A phenylalanine close to the N-terminus is the most distinctive residue of this site on a WGR domain-containing protein from Corallococcus. The target sequence may represent one domain of that protein, and the binder is a nanobody (VHH). All structures and effects of mutation described here are computed rather than measured.

Target sequence: MSHFLANEALRSVVLYHPKPTEGWRYAVYTRKGGILDGRLLDSTPSTSFDEAQARMEQKLVELFGRPSTLRWEETSPGWWTGEALDGEA

Starting nanobody: QVQLVESGGGVVQTGDSLMLSCTVSGHISSSSIVGWFRQTPRKQREFVAAIYLGDGIRIYGNSVKGRFTVSRDNAKNMVYLRMNSLKPEDTAVYFCAVADRVKSAKMSTDEVKYWGQGTQVTVSS

A model of the two together, with the target as the first chain:
Amino acid sequence: MSHFLANEALRSVVLYHPKPTEGWRYAVYTRKGGILDGRLLDSTPSTSFDEAQARMEQKLVELFGRPSTLRWEETSPGWWTGEALDGEA
Amino acid sequence: QVQLVESGGGVVQTGDSLMLSCTVSGHISSSSIVGWFRQTPRKQREFVAAIYLGDGIRIYGNSVKGRFTVSRDNAKNMVYLRMNSLKPEDTAVYFCAVADRVKSAKMSTDEVKYWGQGTQVTVSS
Repeated sequence: MSHFLANEALRSVVLYHPKPTEGWRYAVYTRKGGILDGRLLDSTPSTSFDEAQARMEQKLVELFGRPSTLRWEETSPGWWTGEALDGEA
Repeated sequence: QVQLVESGGGVVQTGDSLMLSCTVSGHISSSSIVGWFRQTPRKQREFVAAIYLGDGIRIYGNSVKGRFTVSRDNAKNMVYLRMNSLKPEDTAVYFCAVADRVKSAKMSTDEVKYWGQGTQVTVSS
């Protein structure tokens, strides 16, 4: 299923490990208050943030149909927040 | 032919938890989305939460932020709604719903292909 968020605007993404023994999960927040979450498939506990970030940004292209520009910050150990920069449609 | 049967509704108190189940009978696409709406008298059905059967992506409505979790058991053809920290405002008839696709971070009633008959949840003050 491709681009089902094409008419939505990204607000932010949270990227995290639910447990030290599991791969990465994500939560996507839209400007109109939509919330969705899922797993980064094929990620493992050893997958680095840099790789998880790249996979997440690719997933956002699949969901929204366009690239996103994000400012990432580790908001607590193992928890990262990417905030969408102005200019996203 | 697809049939949706909800169960697990009832009367609970503010702050309680409750889990609803939806049994899906018949054949639906592995890429279908199964979800929950709720309705109070004289209002339109409100989207609550849904899950994609294929990749397990979950989507949630604004009014249930962080309190409700949707999940599935594909082997049993079941979808669940776990409701925590229930409030009187959550009192409604809850409907299971199936769509083949959605066009946003929520399911709209126009996208729903099959509805269940509903189960009542009543949250006392």

Numbering is sequential along each chain, rather than by an antibody scheme. In the starting model, the target's loop residue F4 meets binder Y52 in CDR2 and V102 and S104 in CDR3. Binder residues 57 to 60 run alongside the target strand carrying I35, L36 and D37, with backbone hydrogen bonds from R58 to D37 and from framework Y60 to I35. Binder I57 and I59 rest against L36, framework K65 against I35, and A105 against G34. Each mutant is built from and compared with the parent sequence, meaning the best design up to that point.

## Mutant 1: S104Y

If we introduce S104Y, we see far looser predicted binding. In the parent, this CDR3 serine makes a backbone hydrogen bond with target F4, whereas the mutant cannot be placed reliably on the target. Tyrosine has the same backbone groups, so a likely cause is that its ring does not fit where the two chains approach so closely.

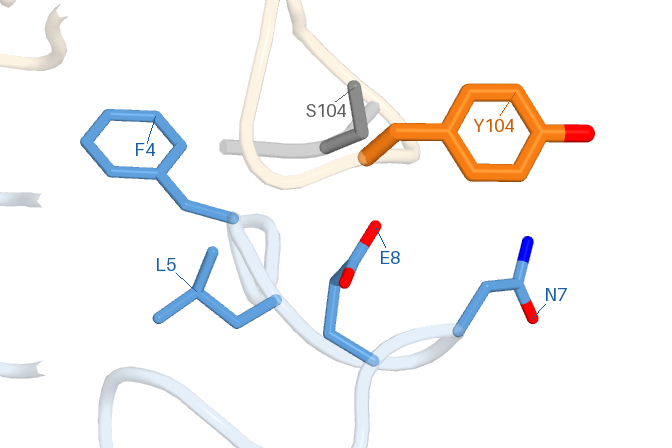
S104Y is shown near target F4, L5, N7 and E8, with the old side chain in gray, the new one in orange and target residues in blue. The close-ups each come from a single predicted structure, whose polar contacts are dashed; some don't hold up in repeat predictions, and the text doesn't count them.

## Mutant 2: S31Q and G56A

With S31Q and G56A in place, predicted binding stays about level. In CDR1, S31 has no regular partner, and Q31 only grazes target M1. In CDR2, A56 gives up the glycine's faint contact with target D37, and binder V102 also loses its packing against F4. These shifts appear minor or offsetting, and the parent is kept.

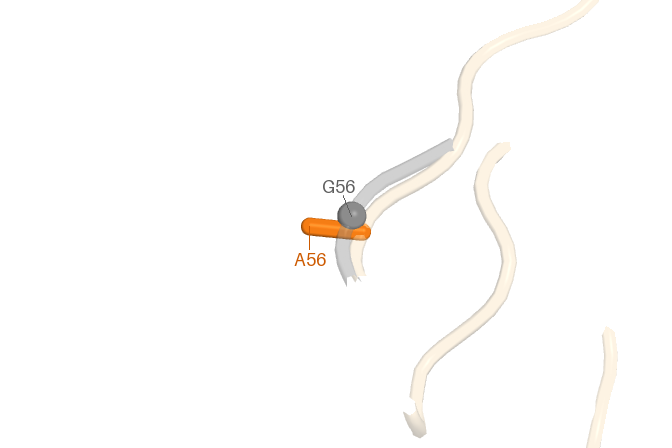
G56A is shown with no target residue near enough to draw.

## Mutant 3: Y52H and I57V

As a result of Y52H and I57V, predicted affinity is lost. Y52 lies against target F4, but the smaller, more polar histidine only brushes it. V57 still meets target L36 with one carbon fewer than isoleucine. Both CDR2 mutations reduce nonpolar surface, which may explain the decline, though their shares cannot be separated.

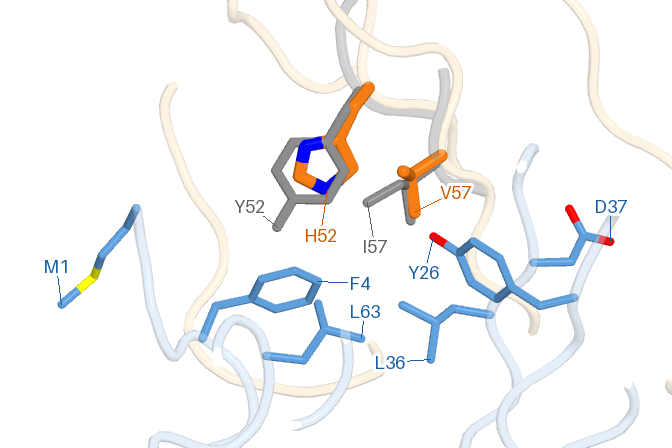
I57V and Y52H are shown with target M1, F4, Y26, L36, D37 and L63.

## Mutant 4: I57T and I59L

Binding-wise, the I57T and I59L mutant is predicted to be impaired. Both parent isoleucines contact target L36, and the mutant has no dependable bound arrangement. Threonine brings a hydroxyl to a nonpolar contact, while leucine moves the side-chain branch and is less suited to an extended backbone. Either could be responsible.

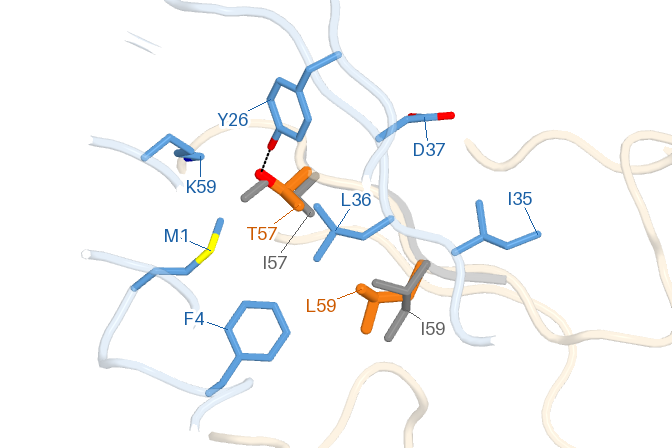
I57T and I59L are shown with target M1, F4, Y26, I35, L36, D37 and K59.

## Mutant 5: R58L

If we introduce R58L, modelled binding becomes much looser. In CDR2, R58 lies against target D37 and holds it through both a salt bridge and a backbone hydrogen bond. Leucine cannot form the salt bridge, and the complex becomes uncertain. The arginine's attraction to D37 apparently outweighs any repulsion from the nearby target R25.

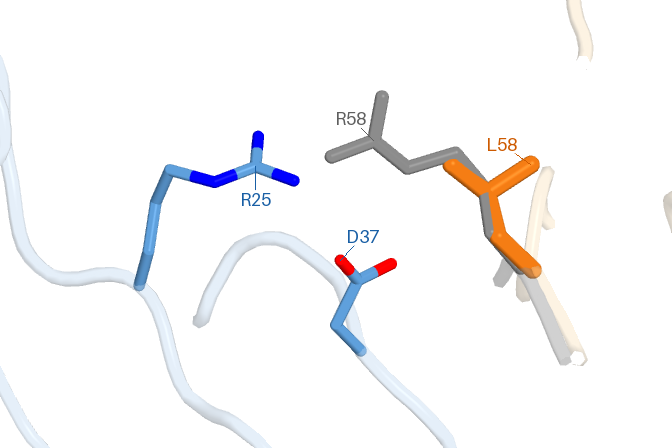
R58L is shown beside target R25 and D37.

## Mutant 6: I57R

With I57R in place, predicted binding falls sharply. The isoleucine's contact with target L36 gives way to a model with no settled docking position. Arginine is costly to remove from water, and a leucine offers nothing to balance its charge, so the position probably needs a nonpolar side chain.

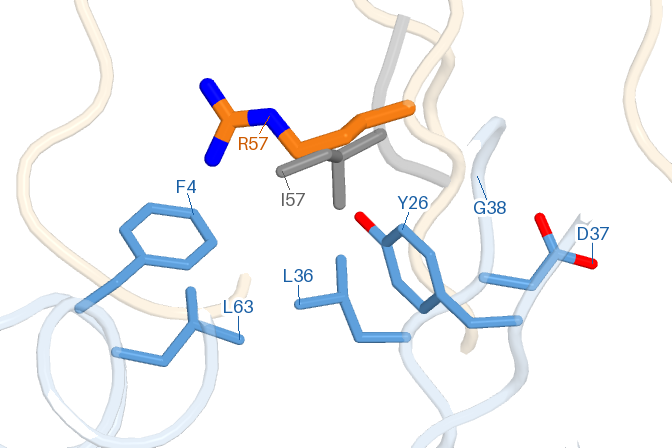
I57R is shown with target F4, Y26, L36, D37, G38 and L63.

## Mutant 7: S31P

As a result of S31P, predicted affinity is neither appreciably gained nor lost. Neither serine nor proline makes a consistent contact with the target. This part of CDR1 seems peripheral enough to accept even a constrained backbone, but the mutation offers no advantage and is not carried forward.

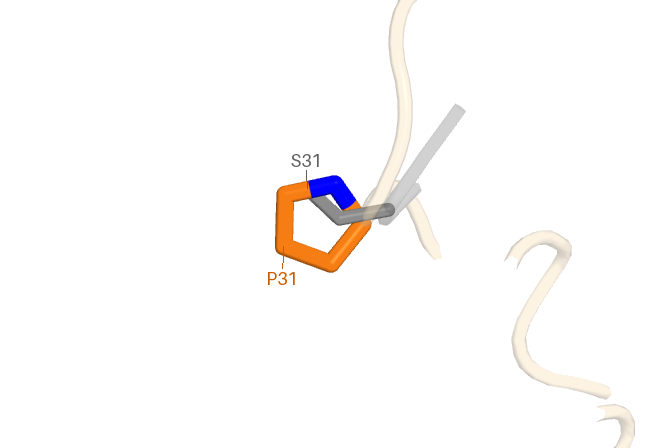
S31P is shown with no target residue within drawing range.

## Mutant 8: I57Q and A105T

Binding-wise, the I57Q and A105T mutant is predicted to be severely impaired. In the parent, I57 contacts target L36, while A105 in CDR3 sits against G34 and hydrogen-bonds to E8 through its backbone. No reliable complex emerges for the mutant. Glutamine may be too polar for L36, threonine may crowd the space by G34, or both.

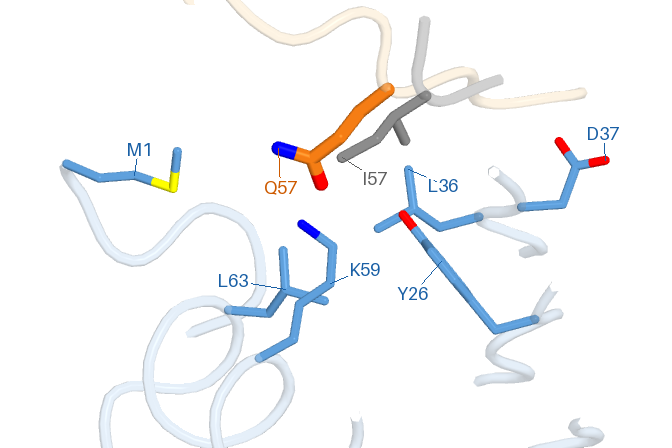
I57Q is shown with target M1, Y26, L36, D37, K59 and L63.

## Mutant 9: D55A and S104N

If we introduce D55A and S104N, far weaker binding is expected. In this parent, D55 in CDR2 only skims target M1, and S104 supplies the backbone bond to F4. The mutant's placement is unresolved. Like tyrosine, asparagine is larger than serine, which fits a shortage of room at 104, but loss of the D55 charge may also contribute.

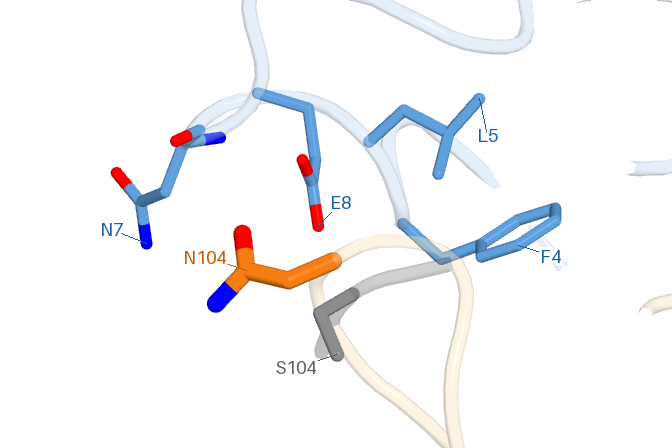
S104N is shown near target F4, L5, N7 and E8, with the mutant laid onto the earlier design's pose.

## Mutant 10: V102E

With V102E in place, computed binding drops steeply. The CDR3 valine presents a small nonpolar surface to target F4, and with glutamate the nanobody finds no convincing position. A carboxylate is a poor partner for a phenyl ring, so the mutation probably turns a hydrophobic contact into an unfavorable one.

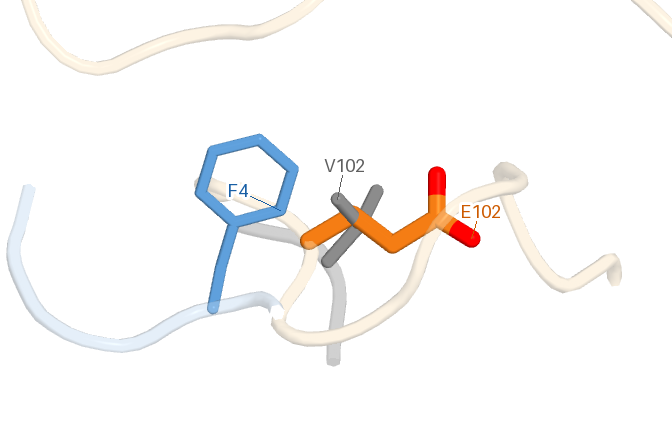
V102E is shown beside target F4, with the mutant superimposed on the earlier design's pose.

## Mutant 11: I57M

As a result of I57M, predicted affinity is gained. Isoleucine packs against target L36 alone, whereas methionine also reaches F4 and the helix residue L63. Its longer, flexible side chain appears to link these hydrophobic groups without the polarity of threonine, glutamine or arginine. Binder A105 loses its contact with G34, but the net effect is favorable, and this mutant becomes the parent sequence.

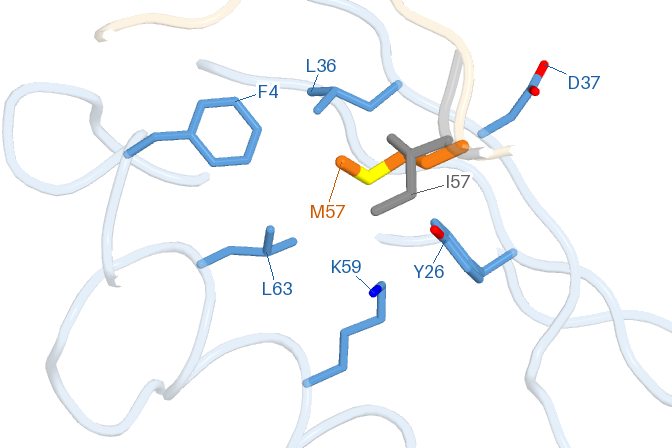
I57M is shown with target F4, Y26, L36, D37, K59 and L63.

## Mutant 12: D100E and K103S

Binding-wise, the D100E and K103S mutant is predicted to be essentially unchanged. Neither acidic residue at 100 engages the target consistently, and lysine and serine at 103 both make only glancing contact with F4. These CDR3 side chains seem to contribute little, and the I57M parent is retained.

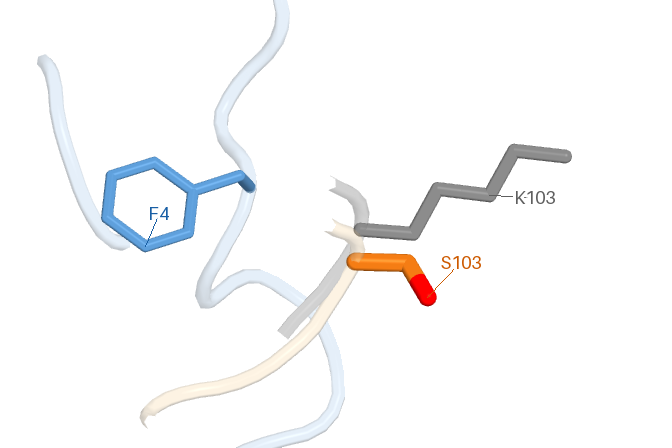
K103S is shown beside target F4.

## Mutant 13: D55P

If we introduce D55P, predicted binding is much looser. In the current parent, D55 forms a salt bridge with K59 on a target helix. P55 instead lies against F4, and the nanobody adopts a different pose. The new nonpolar contact does not compensate, and the cause could be the missing charge, proline's restriction of the CDR2 backbone, or both.

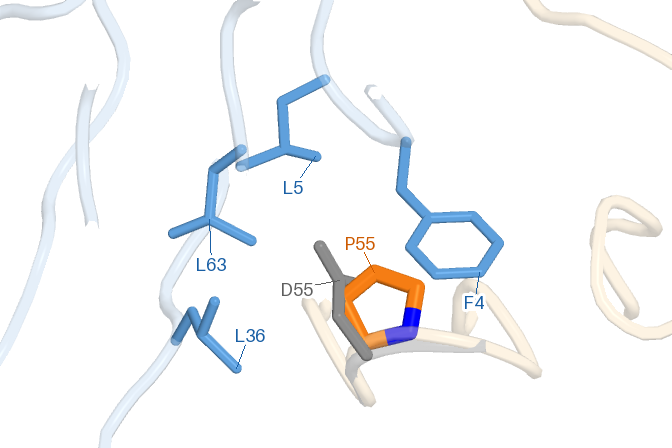
D55P is shown with target F4, L5, L36 and L63, with the old binder laid onto the new pose.

## Mutant 14: Y52V and R58Y

With Y52V and R58Y in place, modelled binding falls a long way. Y52 has only a slight contact with target F4 in this parent, while R58 keeps its salt bridge and backbone bond to D37. The mutant yields no trustworthy binding geometry. Removing the positive charge at 58 could be enough, as R58L suggests, although losing the ring at 52 may add to the effect.

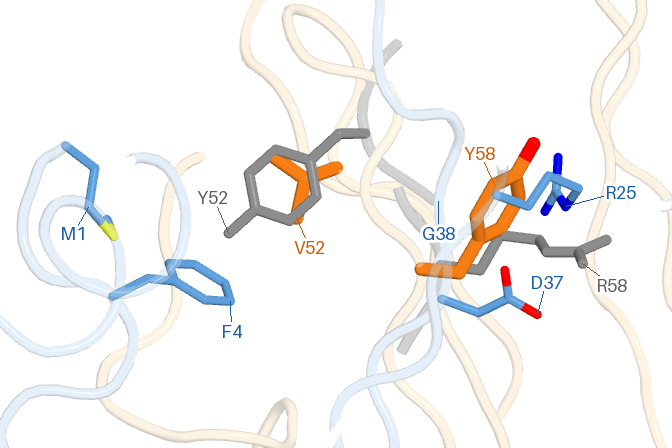
R58Y and Y52V are shown with target M1, F4, R25, D37 and G38.

## Mutant 15: A105K

As a result of A105K, a great deal of predicted affinity is lost. The backbone of A105 hydrogen-bonds to target E8, and with lysine the bound position is no longer well defined. Although lysine could in principle pair with E8, the result suggests too little room for it. The earlier mutant containing A105T is consistent with that reading.

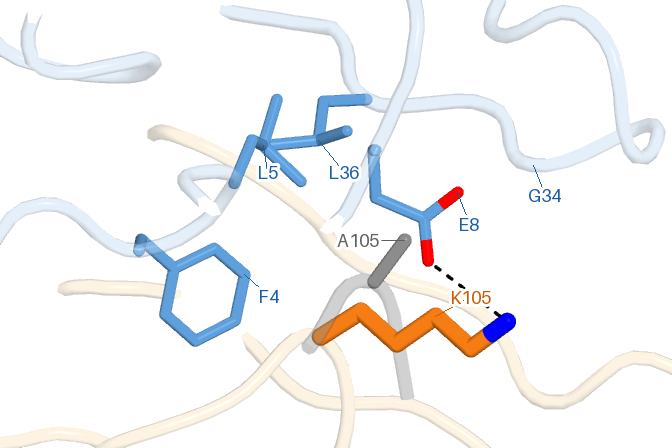
A105K is shown with target F4, L5, E8, G34 and L36.

## Mutant 16: Y52F and D110S

Binding-wise, the Y52F and D110S mutant is predicted to be greatly improved. Where Y52 only brushes target F4, F52 packs against it. Dropping the hydroxyl while keeping a full-sized ring, which histidine and valine lack, may let the two residues sit more closely. Position 110 in CDR3 has no persistent target contact as aspartate or serine. The contacts therefore point to Y52F, but an effect of D110S on charge or loop shape cannot be excluded. Both mutations enter the parent sequence.

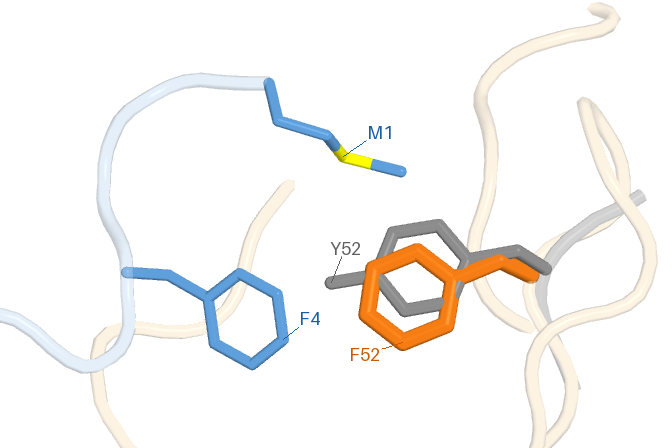
Y52F is shown with target M1 and F4.

## Mutant 17: D100E and K103S

If we introduce D100E and K103S into this new parent, predicted binding holds roughly steady. As before, residue 100 has no lasting partner and residue 103 stays at the edge of target F4 in either form. The pair is thus tolerated in both backgrounds, and it is not adopted.

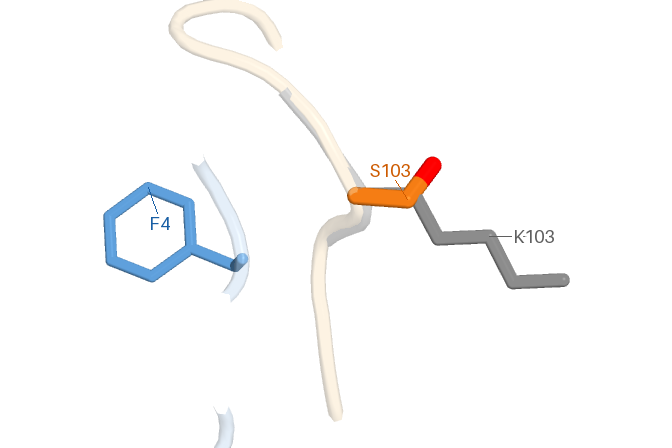
K103S is shown next to target F4.

## What the target favors

The best design carries Y52F, I57M and D110S. It has a confidently modelled interface and is predicted to bind far better than the starting nanobody.

Final sequence: QVQLVESGGGVVQTGDSLMLSCTVSGHISSSSIVGWFRQTPRKQREFVAAIFLGDGMRIYGNSVKGRFTVSRDNAKNMVYLRMNSLKPEDTAVYFCAVADRVKSAKMSTSEVKYWGQGTQVTVSS

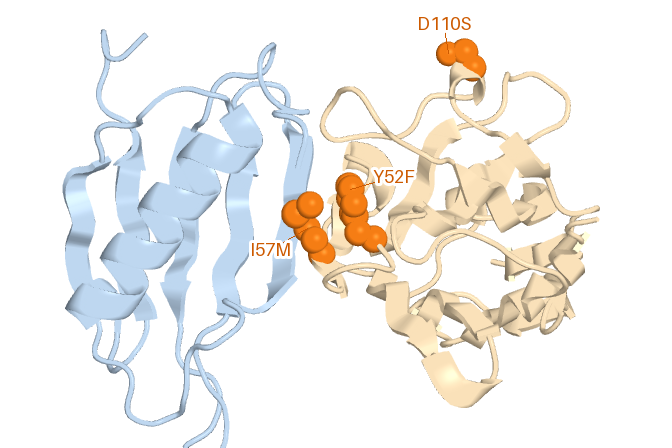
The whole final complex is shown with the target in pale blue, the binder in pale orange and the side chains that differ from the start as orange spheres.

The predictions favor a nonpolar enclosure for target F4, formed by an aromatic ring at binder position 52, methionine at 57 and valine at 102. Phenylalanine is the best-supported choice at 52, although it was tested only together with D110S. In the final model, M57 spans F4 and L63, while I59 covers L36.

Backbone hydrogen bonds align the two chains, joining binder R58 to target D37, Y60 to I35, S104 to F4 and A105 to E8. The models favor keeping 104 and 105 small, probably to allow this close approach. They also favor arginine at 58 for its salt bridge with target D37, and aspartate at 55 opposite target K59.

Binder positions 31, 56, 100 and 103 tolerate the mutations tried, with no predicted gain. The changes to avoid, according to the predictions, are charged or polar side chains at 57 and 102, added bulk at 104 and 105, proline at 55 and loss of the positive charge at 58.